Interviewer: The target is the flagellar FliJ protein from Zooshikella, possibly just one domain of it: MEMKRSDRLSTVLRVAEVKEAKVAKQFGRLQEQLLYEQKKLEQLLNYETEYQENAKPAAGRPVTVRRLQQMSQFLTQLTQAVHQQQQQVDNINKHCESLRDVWVEAHQHTQTMQQLLDRYRQEEQRQEEKQEQQDADEVNTQQFIRGKQGQ

The starting minibinder is: SEELKEIKSLLKKIYQALNEMYKRLLAILMKLAESGEDEEEEKIIAKISEILVKIIKVEEIIEEAMAEVEEAIEEE

Structure prediction before any mutation:
């Protein structure tokens, strides 16, 4: 009724494999979010660049002090939005790095367990073959004894 | 000797206790793995899995030690 050592280890390995798969899925979802936030940052940076280029005075167009102040205030708000978005990207990227580390540890643990499982299975296979050979030898001995007695 | 027989008895008790702890920890691990999706819970799951593997390895060592003690008793 006792499970083989390899069967008991295989049960633990299955749990480790499920954990590894869950972490990989979480990592994939977070990478998708990172890409989304990076695109938002790129759009803000492009808009900041376009605003600076389109805000340059054209030839023959006067620029008032009031207009310069309005442009400066808007640019300050835009730069603050870029900064906030960069902080968000940085935070998500740090979380991605943390999940990557968790996955690496889980993967290494799973691989170590697989190697140990392979060793136990090989040892159990050798023991089973040894027992089968011994059983076959005992049967042949009994058949030899019966044949000799019949003579 | 009385010492060899006492060692054998202690090794059996340790083996049985480890087997019981293995079963209890495995049941807890499977419940956590079923419900947990938190990063911190995943770290705990990994540590419990590591402990279970070490229990299996220690049981192997104890089985070998019990076989050696039994052989020594038979030579008496």
């Amino acid at each position: 009724m006792e499970m083989k050592r390899s069967d008991r280890l295989s049960t633990v390995l299955r749990v480790a494999e499920v954990k590894e798969a869950k972490v990989a899925k979480q990592f994939g979802r977070l990478q998708e979010q990172l890409l989304y936030e990076q695109k938002k940052l790129e759009q803000l940076l492009n808009y900041e660049t376009e605003y600076q280029e389109n805000a340059k005075p054209a030839a023959g167009r006067p620029v008032t002090v009031r207009r310069l102040q309005q442009m400066s205030q808007f640019l300050t708000q835009l730069t603050q939005a870029v900064h906030q978005q960069q902080q968000q990207v940085d935070n998500i990227n740090k979380h991605c790095e943390s999940l990557r580390d968790v996955w690496v540890e889980a993967h290494q643990h799973t691989q170590t367990m697989q190697q140990l499982l392979d060793r136990y299975r090989q040892e159990e296979q050798r023991q089973e073959e040894k027992q089968e050979q011994q059983d076959a030898d005992e049967v042949n001995t009994q058949q030899f004894i019966r044949g000799k007695q019949g003579q | 000797s009385e010492e060899l027989k006492e060692i054998k008895s202690l090794l059996k008790k340790i083996y049985q206790a480890l087997n019981e702890m293995y079963k209890r920890l495995l049941a807890i691990l499977m419940k956590l793995a079923e419900s947990g999706e938190d990063e911190e819970e995943e770290k705990i799951i990994a540590k419990i899995s590591e402990i279970l593997v070490k229990i299996i390895k220690v049981e192997e060592i104890i089985e070998e030690a019990m076989a050696e003690v039994e052989e020594a008793i038979e030579e008496e």

Designer: All the structures and changes in binding here are computed predictions, not measurements.

Interviewer: The first trial makes the binder replacements Val53Ile, Glu60Asp and Glu63Asp, all in the second helix. What happens?

Designer: It ranks lower, and the binder cannot be placed reliably. Originally, Val53 rests against the target's Leu9 and Met113, Glu60 pairs with its Arg119 and hydrogen bonds to its Tyr120, and Glu63 pairs with its Arg5. Added bulk or shorter acids might disturb that fit, but their effects cannot be separated.

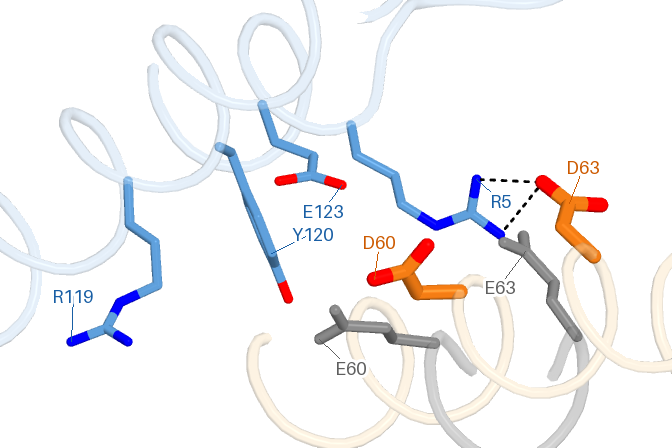
Glu60Asp and Glu63Asp near target Arg5, Arg119, Tyr120 and Glu123, with old side chains gray, new ones orange and target residues blue. Dashes in these pictures mark polar contacts in a single prediction; a bond that most other predictions lack is treated as absent in the text.

Interviewer: What about Asp38Gly, Lys57Glu and Glu63Asp?

Designer: That is a predicted gain, and all three enter the running best. Loop position 38 has no lasting contact either way. Glu57 lies against the target's Leu116, as the lysine did, and Asp63 keeps the salt bridge to its Arg5. Removing a positive charge near an arginine-rich surface may help, but the contacts themselves don't explain the gain.

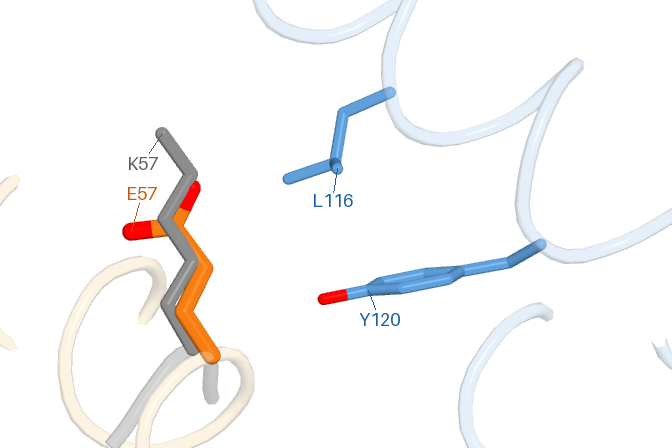
Lys57Glu with target Leu116 and Tyr120.

Interviewer: Next is Glu42Phe alone, early in the second helix.

Designer: The ranking is about the same, so it is not kept. The binder trades a salt bridge with the target's Lys22 for ring contacts with its Lys19, Val23 and Val102. Nearby binder backbone also gains hydrogen bonds to that Lys19. Perhaps the new contacts only offset the lost charge pair.

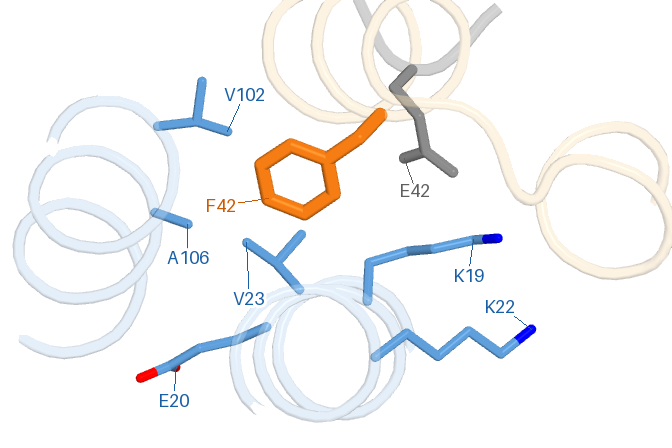
Glu42Phe among target Lys19, Glu20, Lys22, Val23, Val102 and Ala106.

Interviewer: And Gly36Asp in the loop, with Ala46Lys in the second helix?

Designer: The pair is predicted to be harmful. The small original residues just graze the target's Lys22 and Lys19, respectively, and neither replacement finds a steady partner. The binder shifts, and its Val53 leaves the target's Leu9. Losing glycine's flexibility could matter, though neither change is isolated.

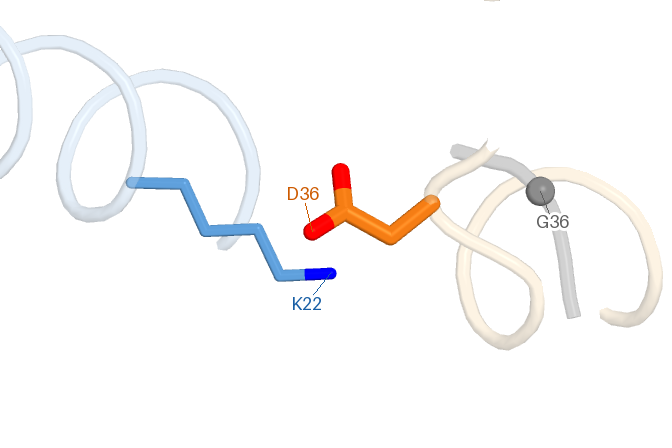
Gly36Asp near target Lys22.

Interviewer: How do Leu29Met and Met30Glu, in the first helix, fare with Glu60Asp?

Designer: They give a predicted loss. Met29 reaches the target's Val12 as well as Val15, while Glu30 brings a charge against that nonpolar Val15, plausibly a poor match. Asp60 forms a salt bridge with the target's Arg5 instead of Arg119. The binder shifts, and its second helix loses contacts with the target's Leu9, Leu116 and Tyr120.

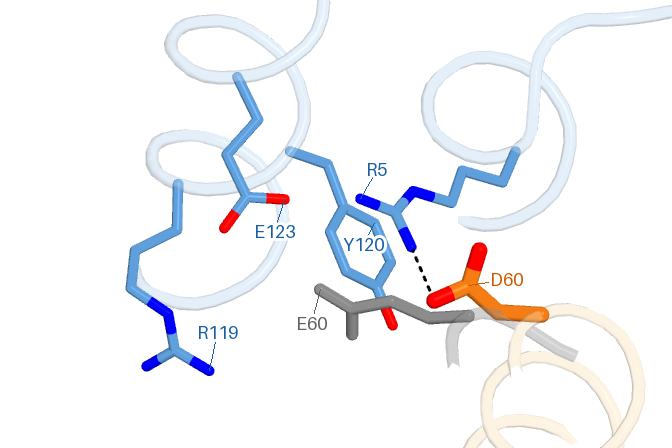
Glu60Asp with target Arg5, Arg119, Tyr120 and Glu123.

Interviewer: The next trial combines Gly36Arg, Glu42Gln and Ala46Gly.

Designer: There is no real change by the score, and the running best stays. Arg36 finds no stable partner. Gln42 gives up the salt bridge to the target's Lys22 but lies along its Lys19, with a backbone hydrogen bond. Gly46 only brushes the target. Neither that salt bridge nor the glycine at 36 seems essential here.

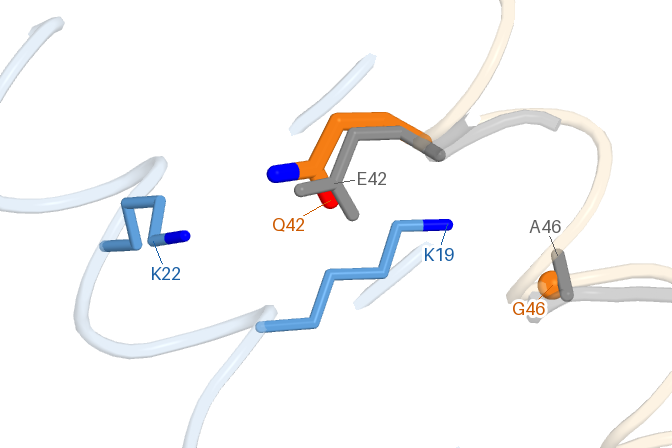
Glu42Gln and Ala46Gly near target Lys19 and Lys22.

Interviewer: What comes of Ala33Val, Glu60Asp and Asp63Glu?

Designer: This variant is inferior by the score. Val33, in the first helix, makes fuller contact than alanine, against the target's Val15, Val18 and Lys19. But the binder shifts again, with Asp60 paired to the target's Arg5. Glu63 loses that arginine and sits near the target's Glu2, where repulsion may be a cost.

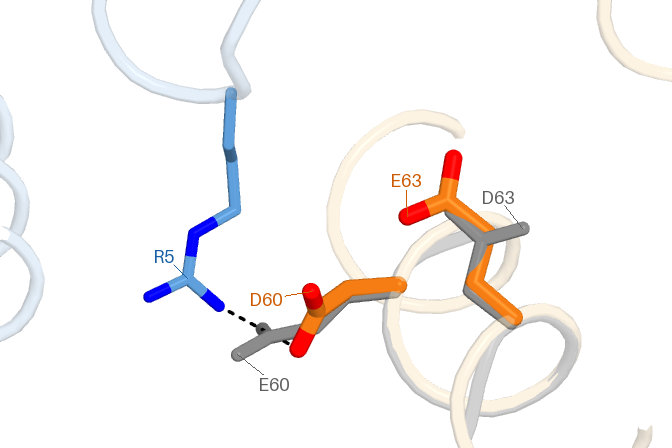
Glu60Asp and Asp63Glu near target Arg5, with the old binder overlaid on the new pose.

Interviewer: Then Tyr22Asp in the first helix, with Glu59Tyr in the second?

Designer: The predicted loss is large, with no dependable binding arrangement. Both original residues engage the target's Arg8: Tyr22 leans on it and hydrogen bonds to its backbone, while Glu59 forms a salt bridge. Aspartate has neither tyrosine's reach nor its broad ring, a likely problem, although both contacts change together.

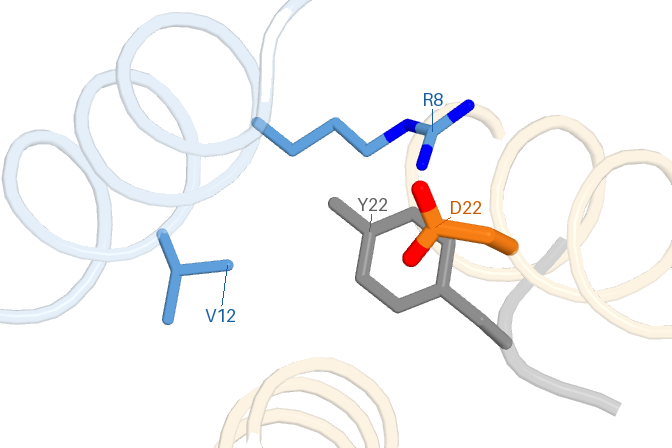
Tyr22Asp near target Arg8 and Val12.

Interviewer: How about Tyr22Lys, Leu26Lys and Val53Lys?

Designer: It ranks far lower, and where it would bind is uncertain. The original side chains cover the target's Arg8, Thr11, Leu9 and Met113. Lysines would put positive charges on a largely nonpolar surface bordered by arginines, probably incurring both repulsion and the cost of shedding water.

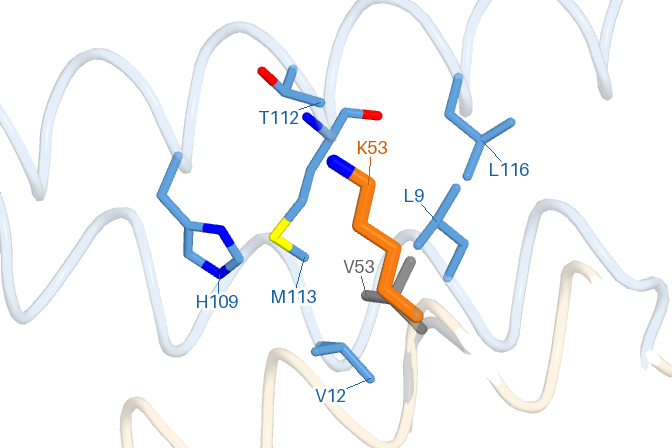
Val53Lys near target Leu9, Val12, Met113 and Leu116, with the variant overlaid on the earlier design's pose.

Interviewer: What does Glu59Leu do alongside Glu60Asp?

Designer: The combination ranks higher and becomes the running best. Leu59 replaces a salt bridge with nonpolar contact against the target's Arg8, and Asp60 pairs with its Arg5. As the binder shifts, its Tyr15 and Asn19 gain hydrogen bonds to that Arg8, and its Leu26 reaches the target's Val12.

The second helix loses the same contacts as in the earlier shifted Asp60 variants, so those losses alone cannot explain their lower ranks. The new setting around the target's Arg8 may make the difference, with leucine against its carbon chain and polar groups satisfying its hydrogen bonding needs.

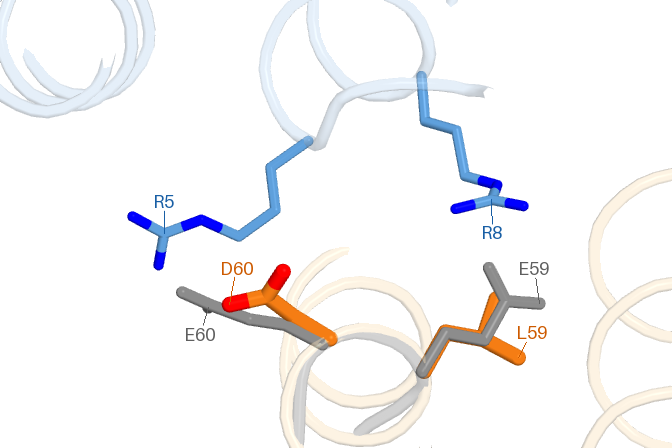
Glu59Leu and Glu60Asp with target Arg5 and Arg8, with the old binder overlaid on the new pose.

Interviewer: Now Leu29Lys, Ile45Met and Val53Ala.

Designer: These are predicted to be very harmful, leaving no trustworthy model of the complex. In the running best, Leu29 meets the target's Val15, Ile45 its Lys19, and Val53 its Met113 and Leu116. Adding charge at 29 and shrinking 53 could each weaken the nonpolar fit, and Met45 may contribute too.

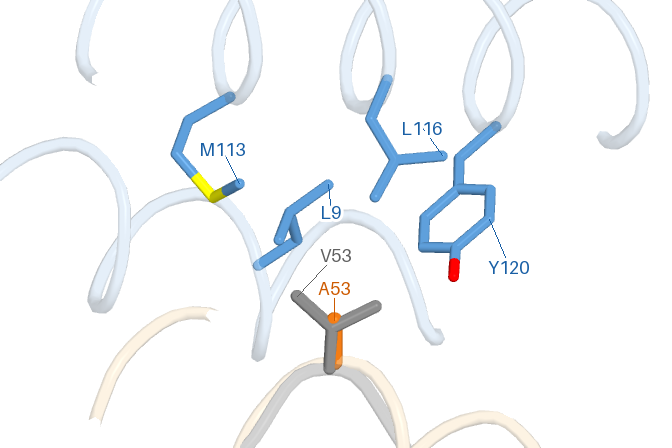
Val53Ala near target Leu9, Met113, Leu116 and Tyr120, with the variant overlaid on the earlier design's pose.

Interviewer: And Ala33Asp, Glu34Tyr and Ile56Glu?

Designer: The result is far inferior by the score, and its placement is unresolved. Ala33 had nestled against the target's Val18 and Lys19, Glu34 had a backbone hydrogen bond to its Lys22, and Ile56 sat among its Arg5, Arg8 and Leu9. Acids might seem suited to those basic neighbours, but positions 33 and 56 probably need to supply nonpolar surface instead.

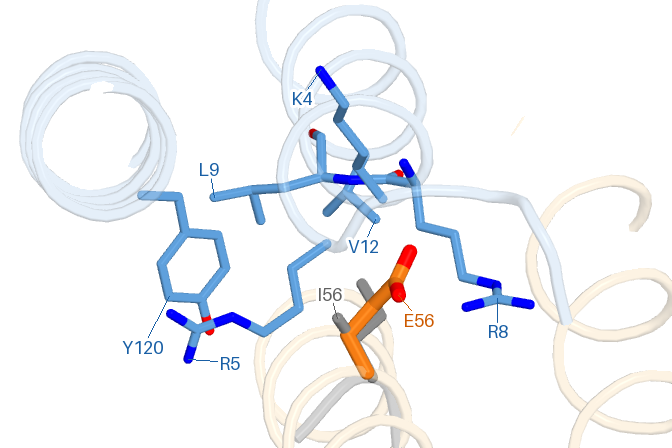
Ile56Glu near target Arg5, Arg8, Leu9 and Tyr120, with the variant overlaid on the earlier design's pose.

Interviewer: What follows from Tyr15Leu, Glu42Asp and Met66Lys?

Designer: A large predicted loss, with the binder docked differently. Leu15 cannot make tyrosine's hydrogen bond to the target's Arg8. Position 42 moves from the target's Lys19 and Ala106 to its Met3 and Arg8, while 66 has no steady contact before or after. The lost hydrogen bond may have helped orient the binder, but it is not tested alone.

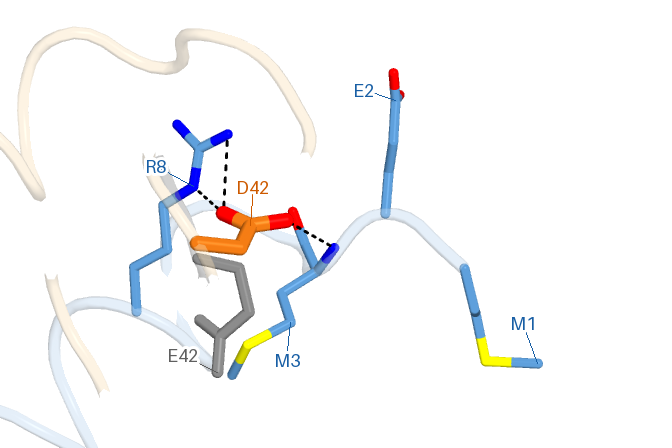
Glu42Asp with target Met1, Glu2, Met3 and Arg8, with the old binder overlaid on the new pose.

Interviewer: What about Glu42Phe on the present running best?

Designer: This time it is predicted to be helpful, and it is carried forward. Glutamate touched the target's Lys19 and Ala106; the ring also reaches its Val102, Glu105 and His109. The binder's loop gains bonds to the target's Lys22, Gln26 and Arg29, although the binder's Ser49 loses a hydrogen bond to that His109.

Unlike in the earlier trial, Glu42 has no salt bridge to surrender. That, and the ring's different seat after the shift, may explain why the same replacement now pays.

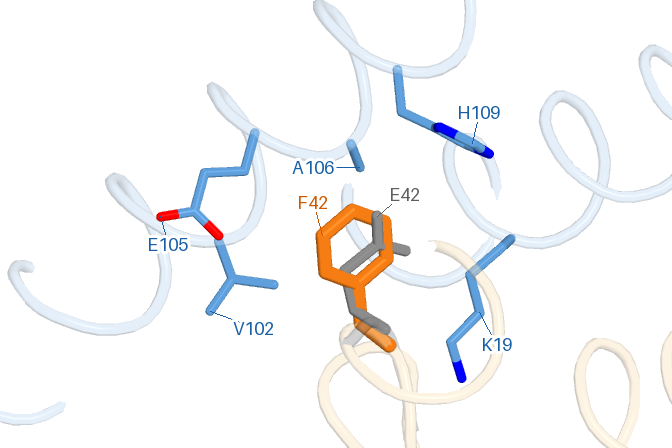
Glu42Phe among target Lys19, Val102, Glu105, Ala106 and His109.

Interviewer: Next come Leu29Met, Met30Glu and Lys31Arg, along the first helix.

Designer: Together they rank lower. Met29 gains contact with the target's Val12 and Val15, and Arg31, like the lysine, has no regular partner. Met30 had spread across the target's Arg14, Val15 and Val18, whereas Glu30 keeps only Val15. Some loop hydrogen bonds also go. Losing methionine's nonpolar cover is a plausible cause.

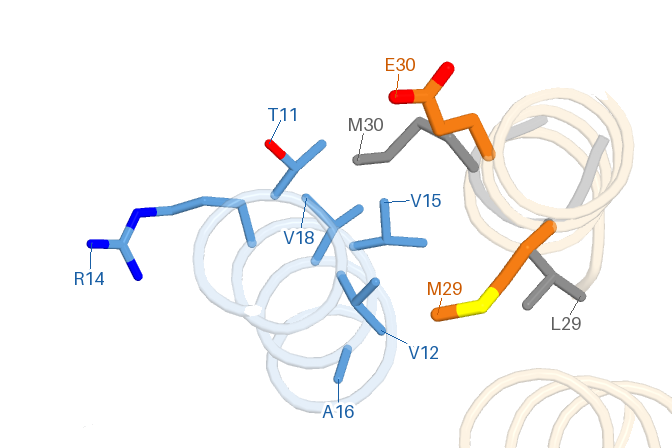
Leu29Met and Met30Glu near target Val12, Arg14, Val15 and Val18.

Interviewer: And Glu50Lys by itself, in the second helix?

Designer: It brings a large predicted loss. Glu50 has no persistent target contact, and lysine merely skims the target's Glu105 and His109. Elsewhere, the binder's Met30 loses the target's Arg14 and Val15, though a few other contacts appear. The charge reversal may unsettle the fit, but the local contacts don't explain so big a drop.

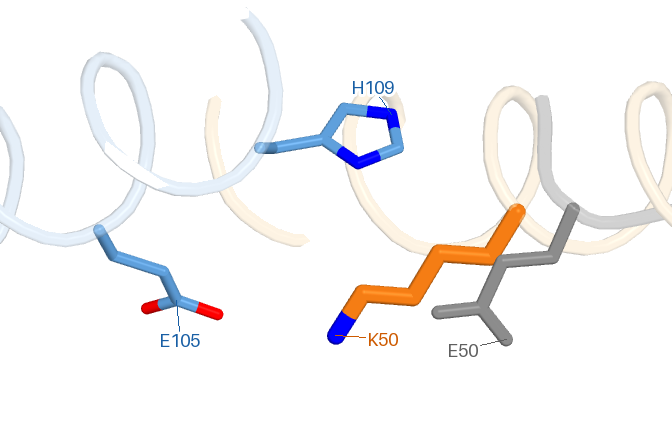
Glu50Lys near target Glu105 and His109.

Interviewer: What does Ala46Lys do alone?

Designer: It is predicted to be harmless, with no clear gain, and is not kept. Both side chains rest against the target's His109, while the binder's Glu39 loses a hydrogen bond to the target's Gln26. There seems to be room here for a longer residue.

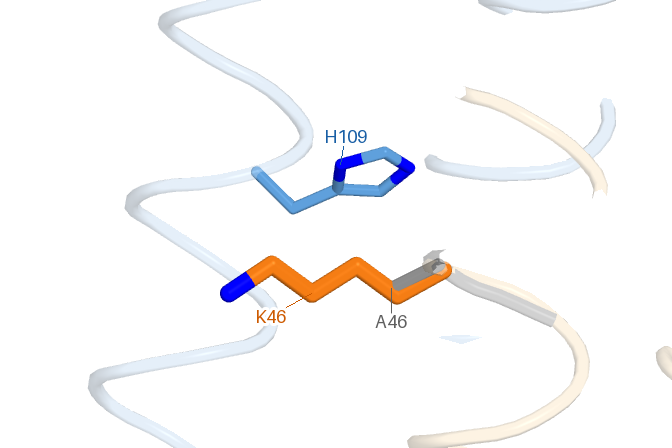
Ala46Lys beside target His109.

Interviewer: And Leu29Met together with Ala46Lys?

Designer: That ranks about level, so the running best stands. Met29 only grazes the target's Val15, like the leucine, and Lys46 again meets its His109. Since Met29 is tolerated here, suspicion for the earlier losses falls more on Met30Glu, although that never appears alone.

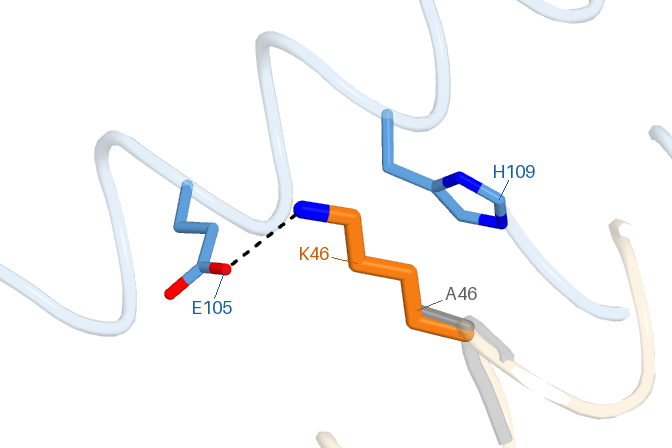
Ala46Lys near target Glu105 and His109.

Interviewer: Which design is best overall?

Designer: The one carrying Asp38Gly, Glu42Phe, Lys57Glu, Glu59Leu, Glu60Asp and Glu63Asp. It ranks far higher than the start, and its predicted interface is confident: SEELKEIKSLLKKIYQALNEMYKRLLAILMKLAESGEGEEEFKIIAKISEILVKIIEVLDIIDEAMAEVEEAIEEE

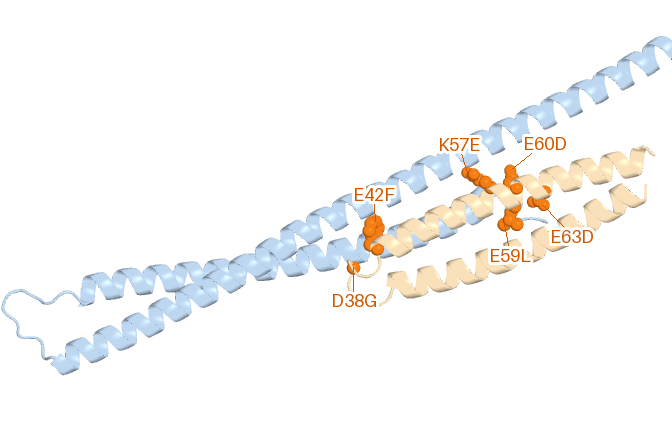
The whole final complex, with the target pale blue, the binder pale orange and side chains that differ from the start as orange spheres.

Interviewer: What does this target want from a binder?

Designer: The predictions favor surrounding the target's Arg8 with hydrogen bonding partners at binder positions 15, 19 and 22, and leucine at 59, which arrived together with aspartate at 60. They favor nonpolar side chains at binder positions 26, 30, 52, 53 and 56, covering the target's Leu9, Val12, Val15, Val18, Met113 and Leu116. An aromatic ring at 42 suits the patch between the target's Lys19 and His109, once the pose accommodates it.

Around these, the best design's loop hydrogen bonds to the target's Lys19, Lys22 and Gln26, largely through backbone, and its Glu57 bonds to the target's Tyr120. Binder position 46 accepts lysine, and 29 accepts methionine.

The predictions argue against lysine at binder position 50, despite its slight contact. Less directly, since those replacements came in groups, they discourage losing the tyrosines at 15 and 22, shrinking Val53, or putting charges on the nonpolar face, even where an opposite charge on the target lies close by.